Fitting a nanobody to a polyhydroxyalkanoic acid system protein

The site on this Planctomycetia protein is mostly greasy, with aromatic and aliphatic side chains from helices, strands and loops, interrupted by a few polar groups and an arginine. A binder has to cover that oily surface without burying polar atoms that lack a partner. No assay has been run; all structures and effects on binding here are computed.

The target sequence is: MANYYVVVPHALGQDEALARLQRFLEDIERRYAPQVSDVRGEWEQNRLEFGFVASGLSIDGAMVVEHESVEVSGPLPLIAAMFRGRIEQTIRDELARLLQ

The starting nanobody is: QVQLVESGGGSVQAGGSLRLSCAASGYTPDTALMAWFRQAPGKGDERVAVIAPISGVTNYADSVKGRFTISQDNAKNTVYLQMNSLKPEDTALYYCASERFEGFFFVPDNWGQGTQVTVSS

Predicted starting complex, target first:
């Protein structure tokens, strides 16, 4: 089973980081429409469980917002595992945009 | 440039089988994926199968899972689609494509002209 894992540091504090990251799924849907579908997510305190479909593949994960970092992780379908590095970089870029 | 040529289409009765071939010529990057799509009249394109050439990992649409098998022969630079238990709804123009991975998606770069598959009841 393949997995991805991203950690991005920040100096915003947890409350400010949470406020900015509320737009994470909206930004993904907007940037990649219409190639992304079934965008879903549910926040519980500082944790977002999310998912979407791209190219018929489910991309699922969890985002945890800490005081000095944000962590995103989840499983990868086997066909996508060879592109783990690219997927991780794409997520890192999206987080950097929101946390700058 | 990669050129893709499909063959093996035709007419069969429901329950029958066909094997499609996709011969590739020209440059194909190691990270390219090969996919089979189909287009039925009045419908959009559907990716039915994909294979990663290096790892051999495959993925199938739910509509064909268990009935279709994608495979490859690297010596011939050819990808195959074995179609079993064919149904009238499998009637379509079938074409292969090379795809790259970008962001979160497989993105088609090149595709062939296609080969017609017709399944009669």
């Amino acid at each position: 089973m393949a997995n991805y894992y991203v950690v991005v540091p920040h100096a915003l504090g947890q409350d400010e980081a949470l406020a900015r990251l509320q737009r994470f799924l909206e930004d993904i849907e907007r940037r990649y429409a219409p190639q992304v579908s079934d965008v879903r997510g549910e926040w519980e305190q500082n944790r977002l469980e999310f998912g979407f479909v791209a190219s018929g593949l489910s991309i699922d994960g969890a985002m945890v917002v800490e005081h000095e970092s944000v962590e995103v992780s989840g499983p990868l379908p086997l066909i996508a595992a060879m592109f783990r590095g690219r997927i991780e970089q794409t997520i890192r870029d999206e987080l950097a945009r929101l946390l700058q | 440039q990669v050129q893709l040529v499909e063959s093996g289409g035709g007419s069969v009765q429901a329950g029958g089988s066909l094997r499609l071939s996709c011969a590739a010529s020209g440059y194909t990057p190691d990270t390219a994926l090969m996919a089979w799509f189909r287009q039925a009249p009045g419908k959009g394109d559907e990716r039915v199968a994909v294979i990663a050439p290096i790892s051999g990992v495959t993925n199938y649409a739910d509509s064909v899972k268990g009935r279709f098998t994608i495979s490859q022969d690297n010596a011939k630079n050819t990808v195959y689609l074995q179609m079993n238990s064919l149904k009238p709804e499998d009637t379509a123009l079938y074409y292969c494509a090379s795809e790259r991975f970008e962001g979160f998606f497989f993105v088609p770069d090149n595709w062939g002209q296609g080969t017609q598959v017709t399944v009669s009841s």

Numbering runs sequentially along each chain, without an antibody scheme. At the outset, the binder's CDR3 loop presents F101, F104, F105 and F106 to the target, with support from L33 in CDR1 and V57 and N59 in CDR2. Every mutation is in the binder, and each trial modifies and is compared with the working design, the best so far.

The first trial is L33→S + F106→R. Both old residues touch the target's I79 and F83, and F106 also meets its L57 and S55, hydrogen-bonding to the latter through the backbone. Does the pair improve predicted recognition of the target? No, recognition is far worse, and no reliable complex emerges. Placing a charge against an oily patch may be costly, though the serine could contribute.

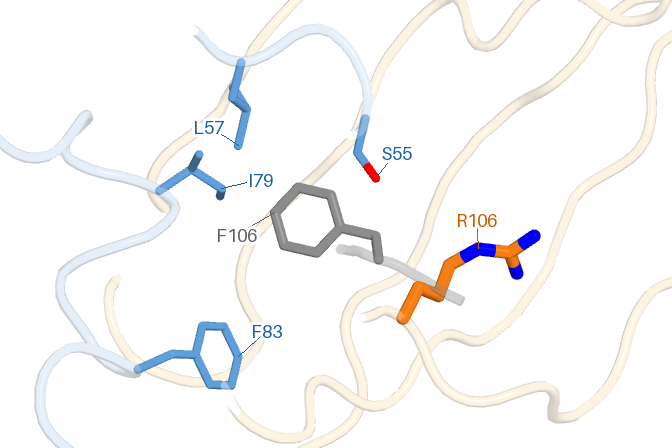
F106→R, overlaid on the earlier pose near target S55, L57, I79 and F83, with the old side chain gray, the new one orange and target residues blue. Throughout, dashed lines are the polar contacts of just the one model drawn; the text follows the consensus of the predictions, so the two can differ.

V57 rests on the target's L78 and I79, and F105 on its Y32, Q35, V36 and A54. Is V57→I + F105→K tolerated without loss of predicted affinity? No, much is lost, and the binder finds no dependable position. Isoleucine is a modest change, so suspicion falls on lysine, which replaces a flat ring with a flexible, charged chain.

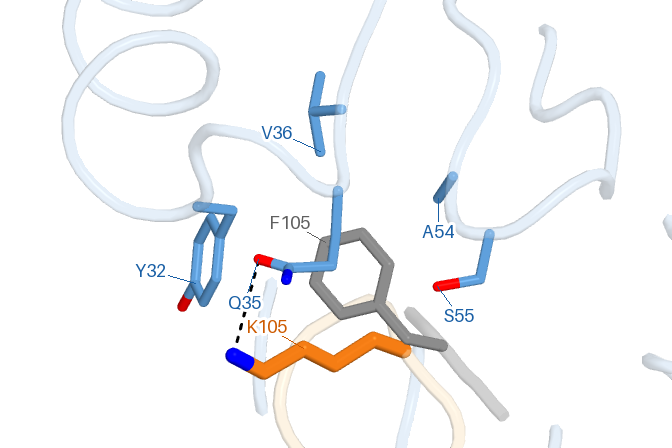
F105→K beside target Y32, Q35, V36, A54 and S55.

L33→Y + F104→Y changes the leucine on target I79 and F83 and the ring nestled among target Y32, F52, I87, T90 and I91. Is this bad news for modelled binding? Yes, very bad, and the docking becomes uncertain. A hydroxyl at 104 may lack room or a partner in that hydrophobic pocket, or tyrosine may be too bulky at 33.

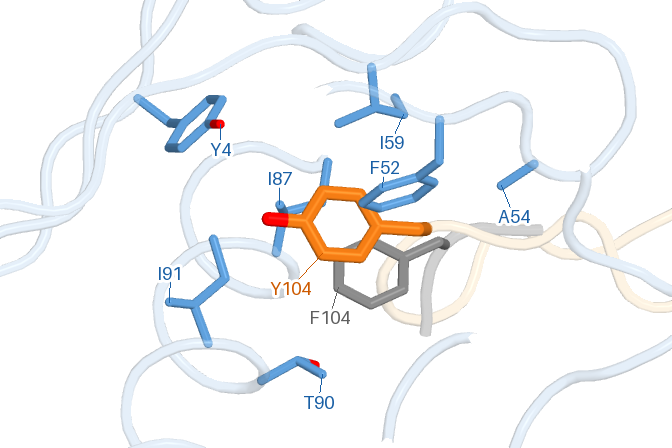
F104→Y among target residues including F52, I87, T90 and I91.

F105→L + F106→G replaces neighbouring rings, one against target Y32, Q35, V36 and A54, the other against target S55, L57, I79 and F83. Does it improve predicted binding? No, it makes binding far worse, with no convincing arrangement of the chains. Losing both rings probably removes too much contact surface, and glycine may loosen the loop.

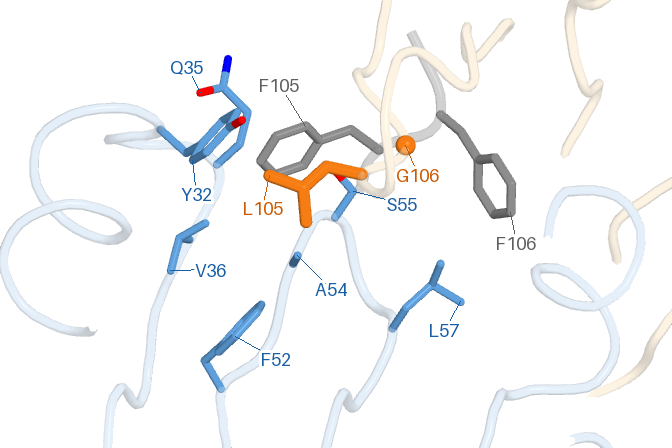
F105→L + F106→G near target Y32, Q35, A54, S55 and L57.

In A32→D + F105→Y, the alanine has no lasting contact, while the phenylalanine lies on target Y32, Q35, V36 and A54. Does the variant retain less predicted affinity than the working design? No, it holds more, and both mutations are carried forward. The binder's D32 forms a salt bridge with target R86 and touches F83, while Y105 keeps its predecessor's partners except V36. The binder's A52 and V57 reach target M82, although L33 leaves target F83 and F106 leaves target L57 and I79. The charge pair is a plausible source of the gain, but the tyrosine may share the credit.

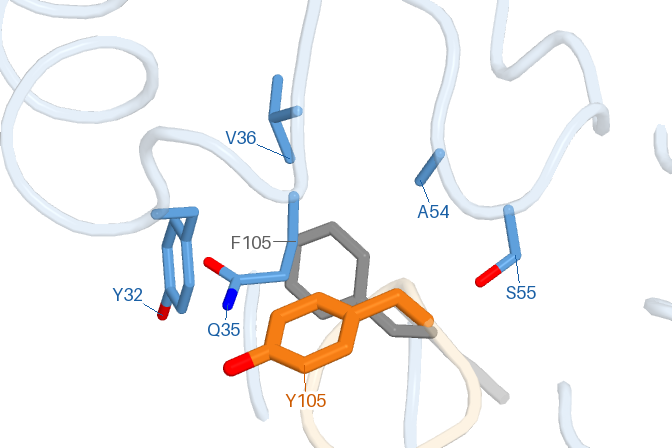
F105→Y beside target Y32, Q35, V36, A54 and S55.

D32→L + F104→Q alters the aspartate paired with target R86 and the ring in the pocket around target F52 and I91. Does it confer better recognition in the model? No, recognition drops sharply, leaving no trustworthy pose. Leucine cannot form a salt bridge and glutamine brings a polar amide to oily surroundings, so either could be responsible.

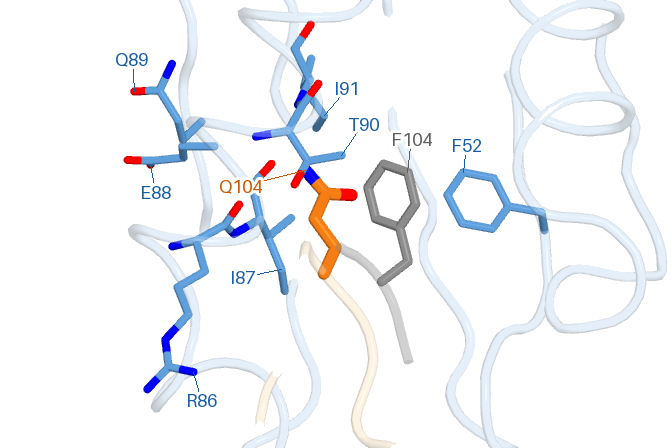
F104→Q, overlaid on the earlier pose near target F52, I87, T90 and I91.

F101 lies against target F83, R86 and I87, while F106 touches target F83 and makes a backbone hydrogen bond to target S55. Is F101→Y + F106→S tolerated? Yes, predicted affinity is about unchanged, and the working design stays. Y101 still meets F83 and I87, and its backbone bonds to R86. S106 keeps the backbone bond and adds another hydrogen bond to target S55, as does the binder's framework R47. L33 regains target F83, and F104 reaches target I28. These gains may offset the missing ring.

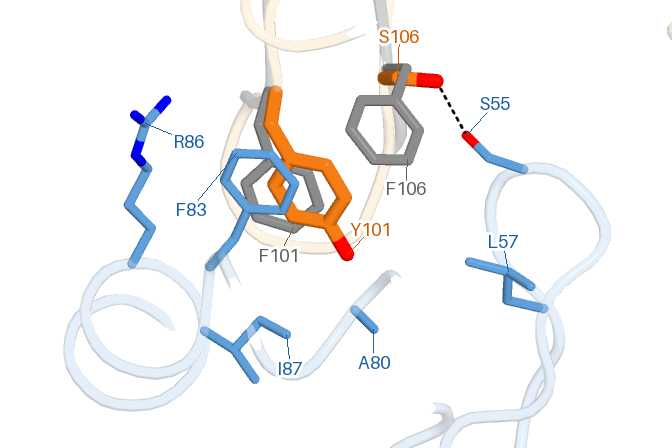
F101→Y + F106→S near target S55, L57, F83, R86 and I87.

F101→Y + F106→L starts from the same rings, on target F83, R86 and I87 and on target F83 and S55 respectively. Is it bad news for predicted binding? Yes, the loss is large. Y101 touches F83 and I87 without bonding to R86, and F104 again reaches target I28. L106 rests on target S55 and keeps the backbone bond. Only position 106 differs from the previous trial, so serine is favored over leucine here, perhaps because leucine offers neither a hydroxyl nor an aromatic face.

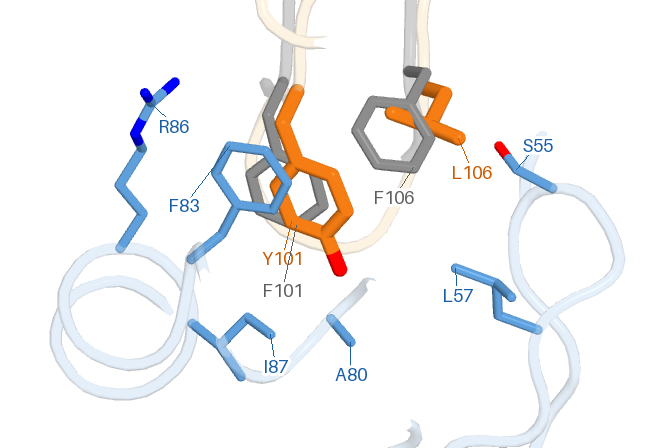
F101→Y + F106→L near target S55, L57, F83, R86 and I87.

Y105→S + F106→Y changes the ring on target Y32, Q35 and A54 and its neighbour on target F83 and S55. Does it improve modelled binding? No, binding is worse. S105 reaches only target A54, and Y106 shifts to target L57 and I79, giving up the backbone bond. F104 gains target I28, but F101 loses R86. Serine is probably too small to cover the surface that Y105 occupied, though the shift at 106 may also matter.

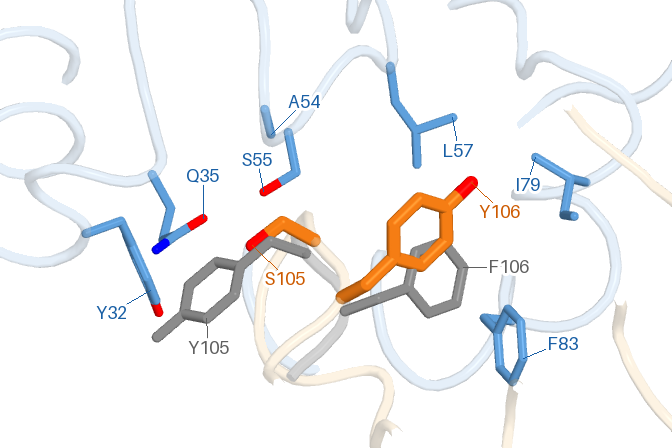
Y105→S + F106→Y near target Y32, Q35, A54, S55, L57 and I79.

T28→D + L33→G falls in CDR1, where the threonine makes no regular contact and the leucine touches target I79. Does this variant retain less predicted affinity? No, it holds more and becomes the working design. Neither new residue contacts the target consistently, but F106 returns to target I79, while F101 stops packing against R86. The contacts do not clearly explain the gain; removing the leucine may let CDR3 settle differently.

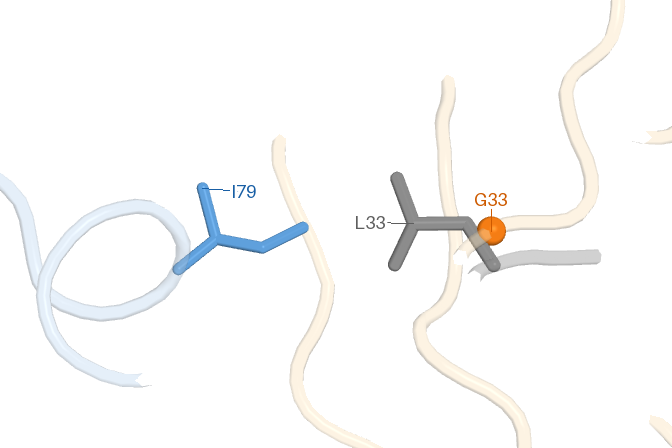
L33→G beside target I79.

The binder's D32 touches target F83 and pairs with R86, and the binder's S55 touches target M82. Does D32→N + S55→P improve predicted recognition? No, it worsens greatly, and the complex is no longer well defined. Asparagine has a similar shape but no charge, which points toward the salt bridge, although proline could also distort CDR2.

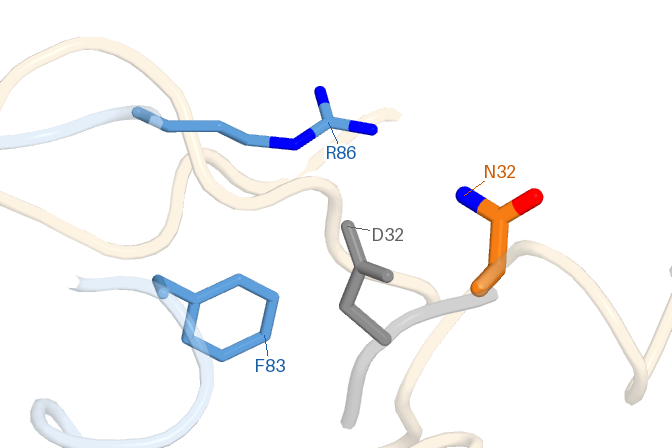
D32→N beside target F83 and R86.

F101 now rests on target F83 and I87 with a backbone bond to R86, and F104 sits among target I28, Y32, F52, I87, T90 and I91. Is F101→Y + F104→R tolerated without loss of computed affinity? No, the loss is severe and the binder's placement is unreliable. Since Y101 was accommodated alongside S106, burying arginine in a hydrophobic pocket is the likelier problem.

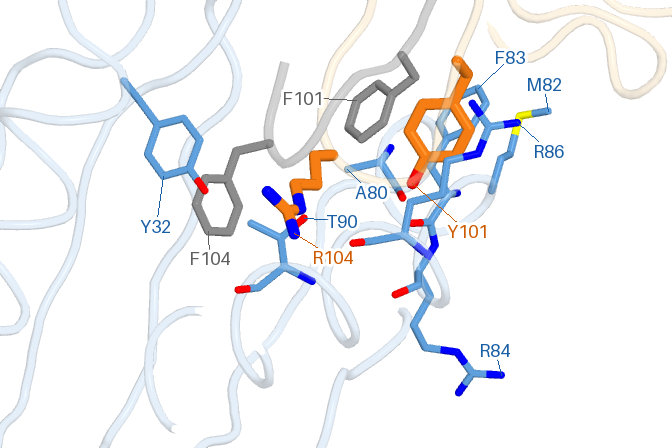
F101→Y + F104→R, overlaid on the earlier pose near target Y32, F83, R86 and T90.

F101→Y + G103→P changes that same ring on target F83 and I87, along with a glycine that just grazes target R86, I87 and T90. Is this bad news for predicted binding? Yes, binding is far worse, with no credible docking. Glycine can adopt backbone angles that proline cannot, and the loop may need them to position F104.

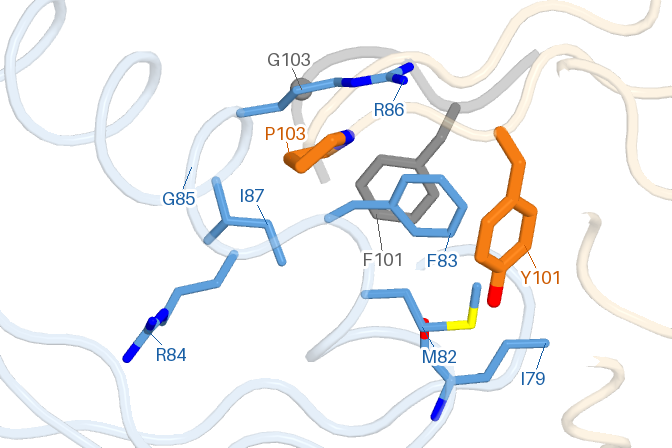
F101→Y + G103→P, overlaid on the earlier pose near target F83, R86 and I87.

E102 has no persistent target contact, whereas Y105 covers target Y32, Q35 and A54. Does E102→R + Y105→K improve predicted binding? No, it makes binding much worse, and the model cannot settle on a complex. Lysine again displaces the ring at 105, and the added positive charge may also be unwelcome near the target's arginines.

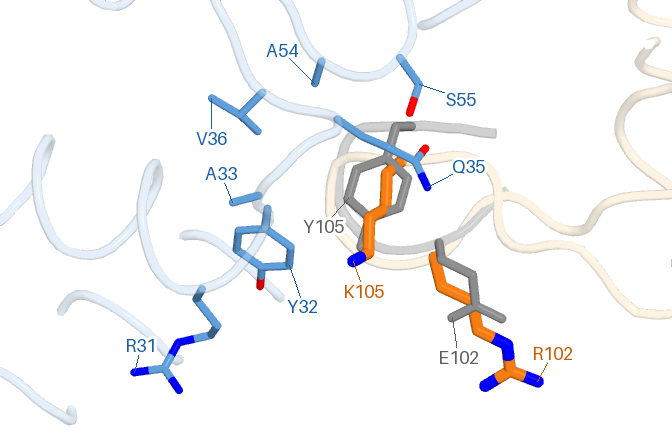
E102→R + Y105→K near target R31, Y32, Q35, A54 and S55.

N59→R + G103→A replaces the asparagine on target I79 and the glycine skimming target R86, I87 and T90. Does the variant retain less modelled affinity? Yes, far less, and its position on the target is doubtful. Even a methyl group may crowd position 103, but a long, charged arginine beside I79 is an equally possible cause.

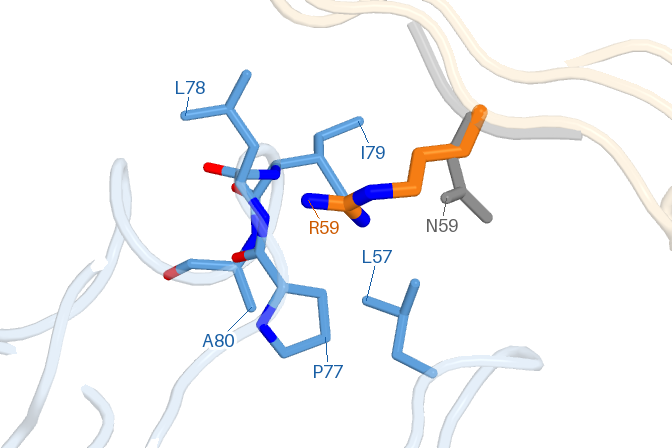
N59→R, overlaid on the earlier pose near target L57, L78 and I79.

A52→Q + G103→I enlarges the binder's alanine on target M82 and the same glycine near target I87 and T90. Does it confer better predicted recognition? No, recognition is far poorer, without a dependable binding mode. Every replacement of G103 has accompanied a large loss, suggesting a need for its small size or flexibility, though none was tested alone.

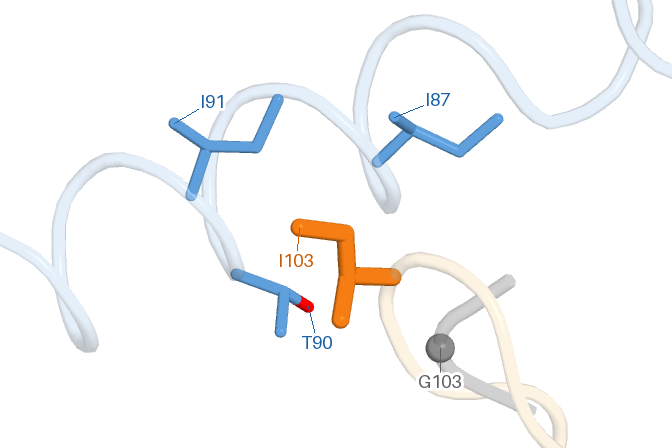
G103→I beside target I87, T90 and I91.

P53→L + G56→D changes CDR2 residues that have no steady contact with the target. Is it tolerated without loss of predicted affinity? Yes, affinity even improves, and both mutations join the working design. The new side chains also stay clear of the target. The binder's I54 takes over target M82 from V57, and Y105 reaches target S55 as F106 loses its backbone bond there. A subtle reshaping of CDR2 is possible, but the contacts leave the gain unexplained.

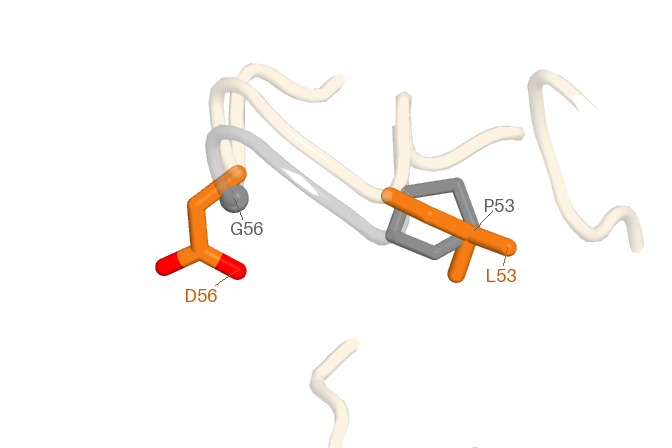
P53→L + G56→D, with no target residue close enough to be drawn.

D30→N + R100→I removes charges from CDR1 and CDR3, at positions with no sustained target contact. Is it bad news for predicted binding? No, it is neither good nor bad, and the working design is unchanged. The replacements make no lasting contacts either, which probably explains the lack of effect.

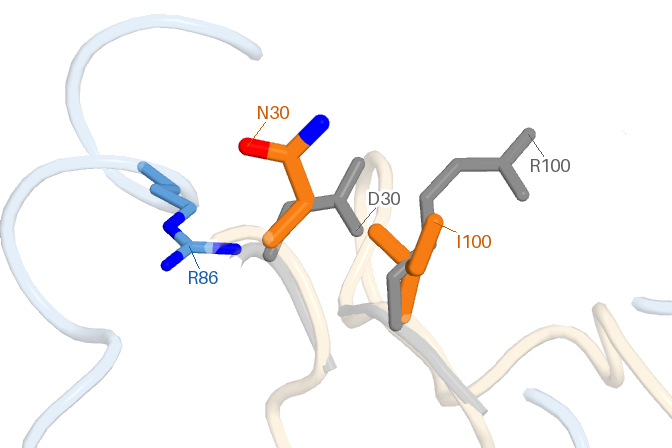
D30→N + R100→I near target R86.

The best design overall carries T28→D + A32→D + L33→G + P53→L + G56→D + F105→Y. It is predicted to bind far better than the start, with a confidently modelled interface.

Its sequence is: QVQLVESGGGSVQAGGSLRLSCAASGYDPDTDGMAWFRQAPGKGDERVAVIALISDVTNYADSVKGRFTISQDNAKNTVYLQMNSLKPEDTALYYCASERFEGFYFVPDNWGQGTQVTVSS

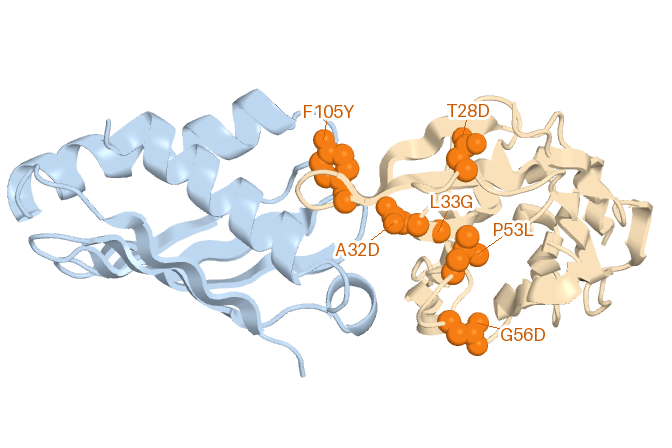
The whole final complex, with the target pale blue, the binder pale orange and the side chains that differ from the start as orange spheres.

For this target, the predictions favor an aromatic CDR3 with a complementary charge beside it. The binder's F104 fills the pocket formed by target Y32, F52, I87, T90 and I91. F101 covers target L57, F83 and I87 and bonds to R86 through its backbone. Position 105 suits a ring, with tyrosine spanning target Y32, Q35, A54 and S55. F106 covers target I79 and F83, although serine was a workable alternative when paired with Y101. Aspartate at binder position 32 supplies the salt bridge to target R86.

Around that core, the binder's V50, V57 and N59 meet target I79, I54 meets target M82, and R47 hydrogen-bonds to the backbone of target S55. The predictions favor keeping glycine at 103, and position 33 can do without a side chain. They argue against polar replacements for F104, positive charges at 104 through 106, losing the ring at 105 and neutralizing D32. Because the mutations came in pairs, these preferences are inferences from recurring patterns, strongest where several variants agree.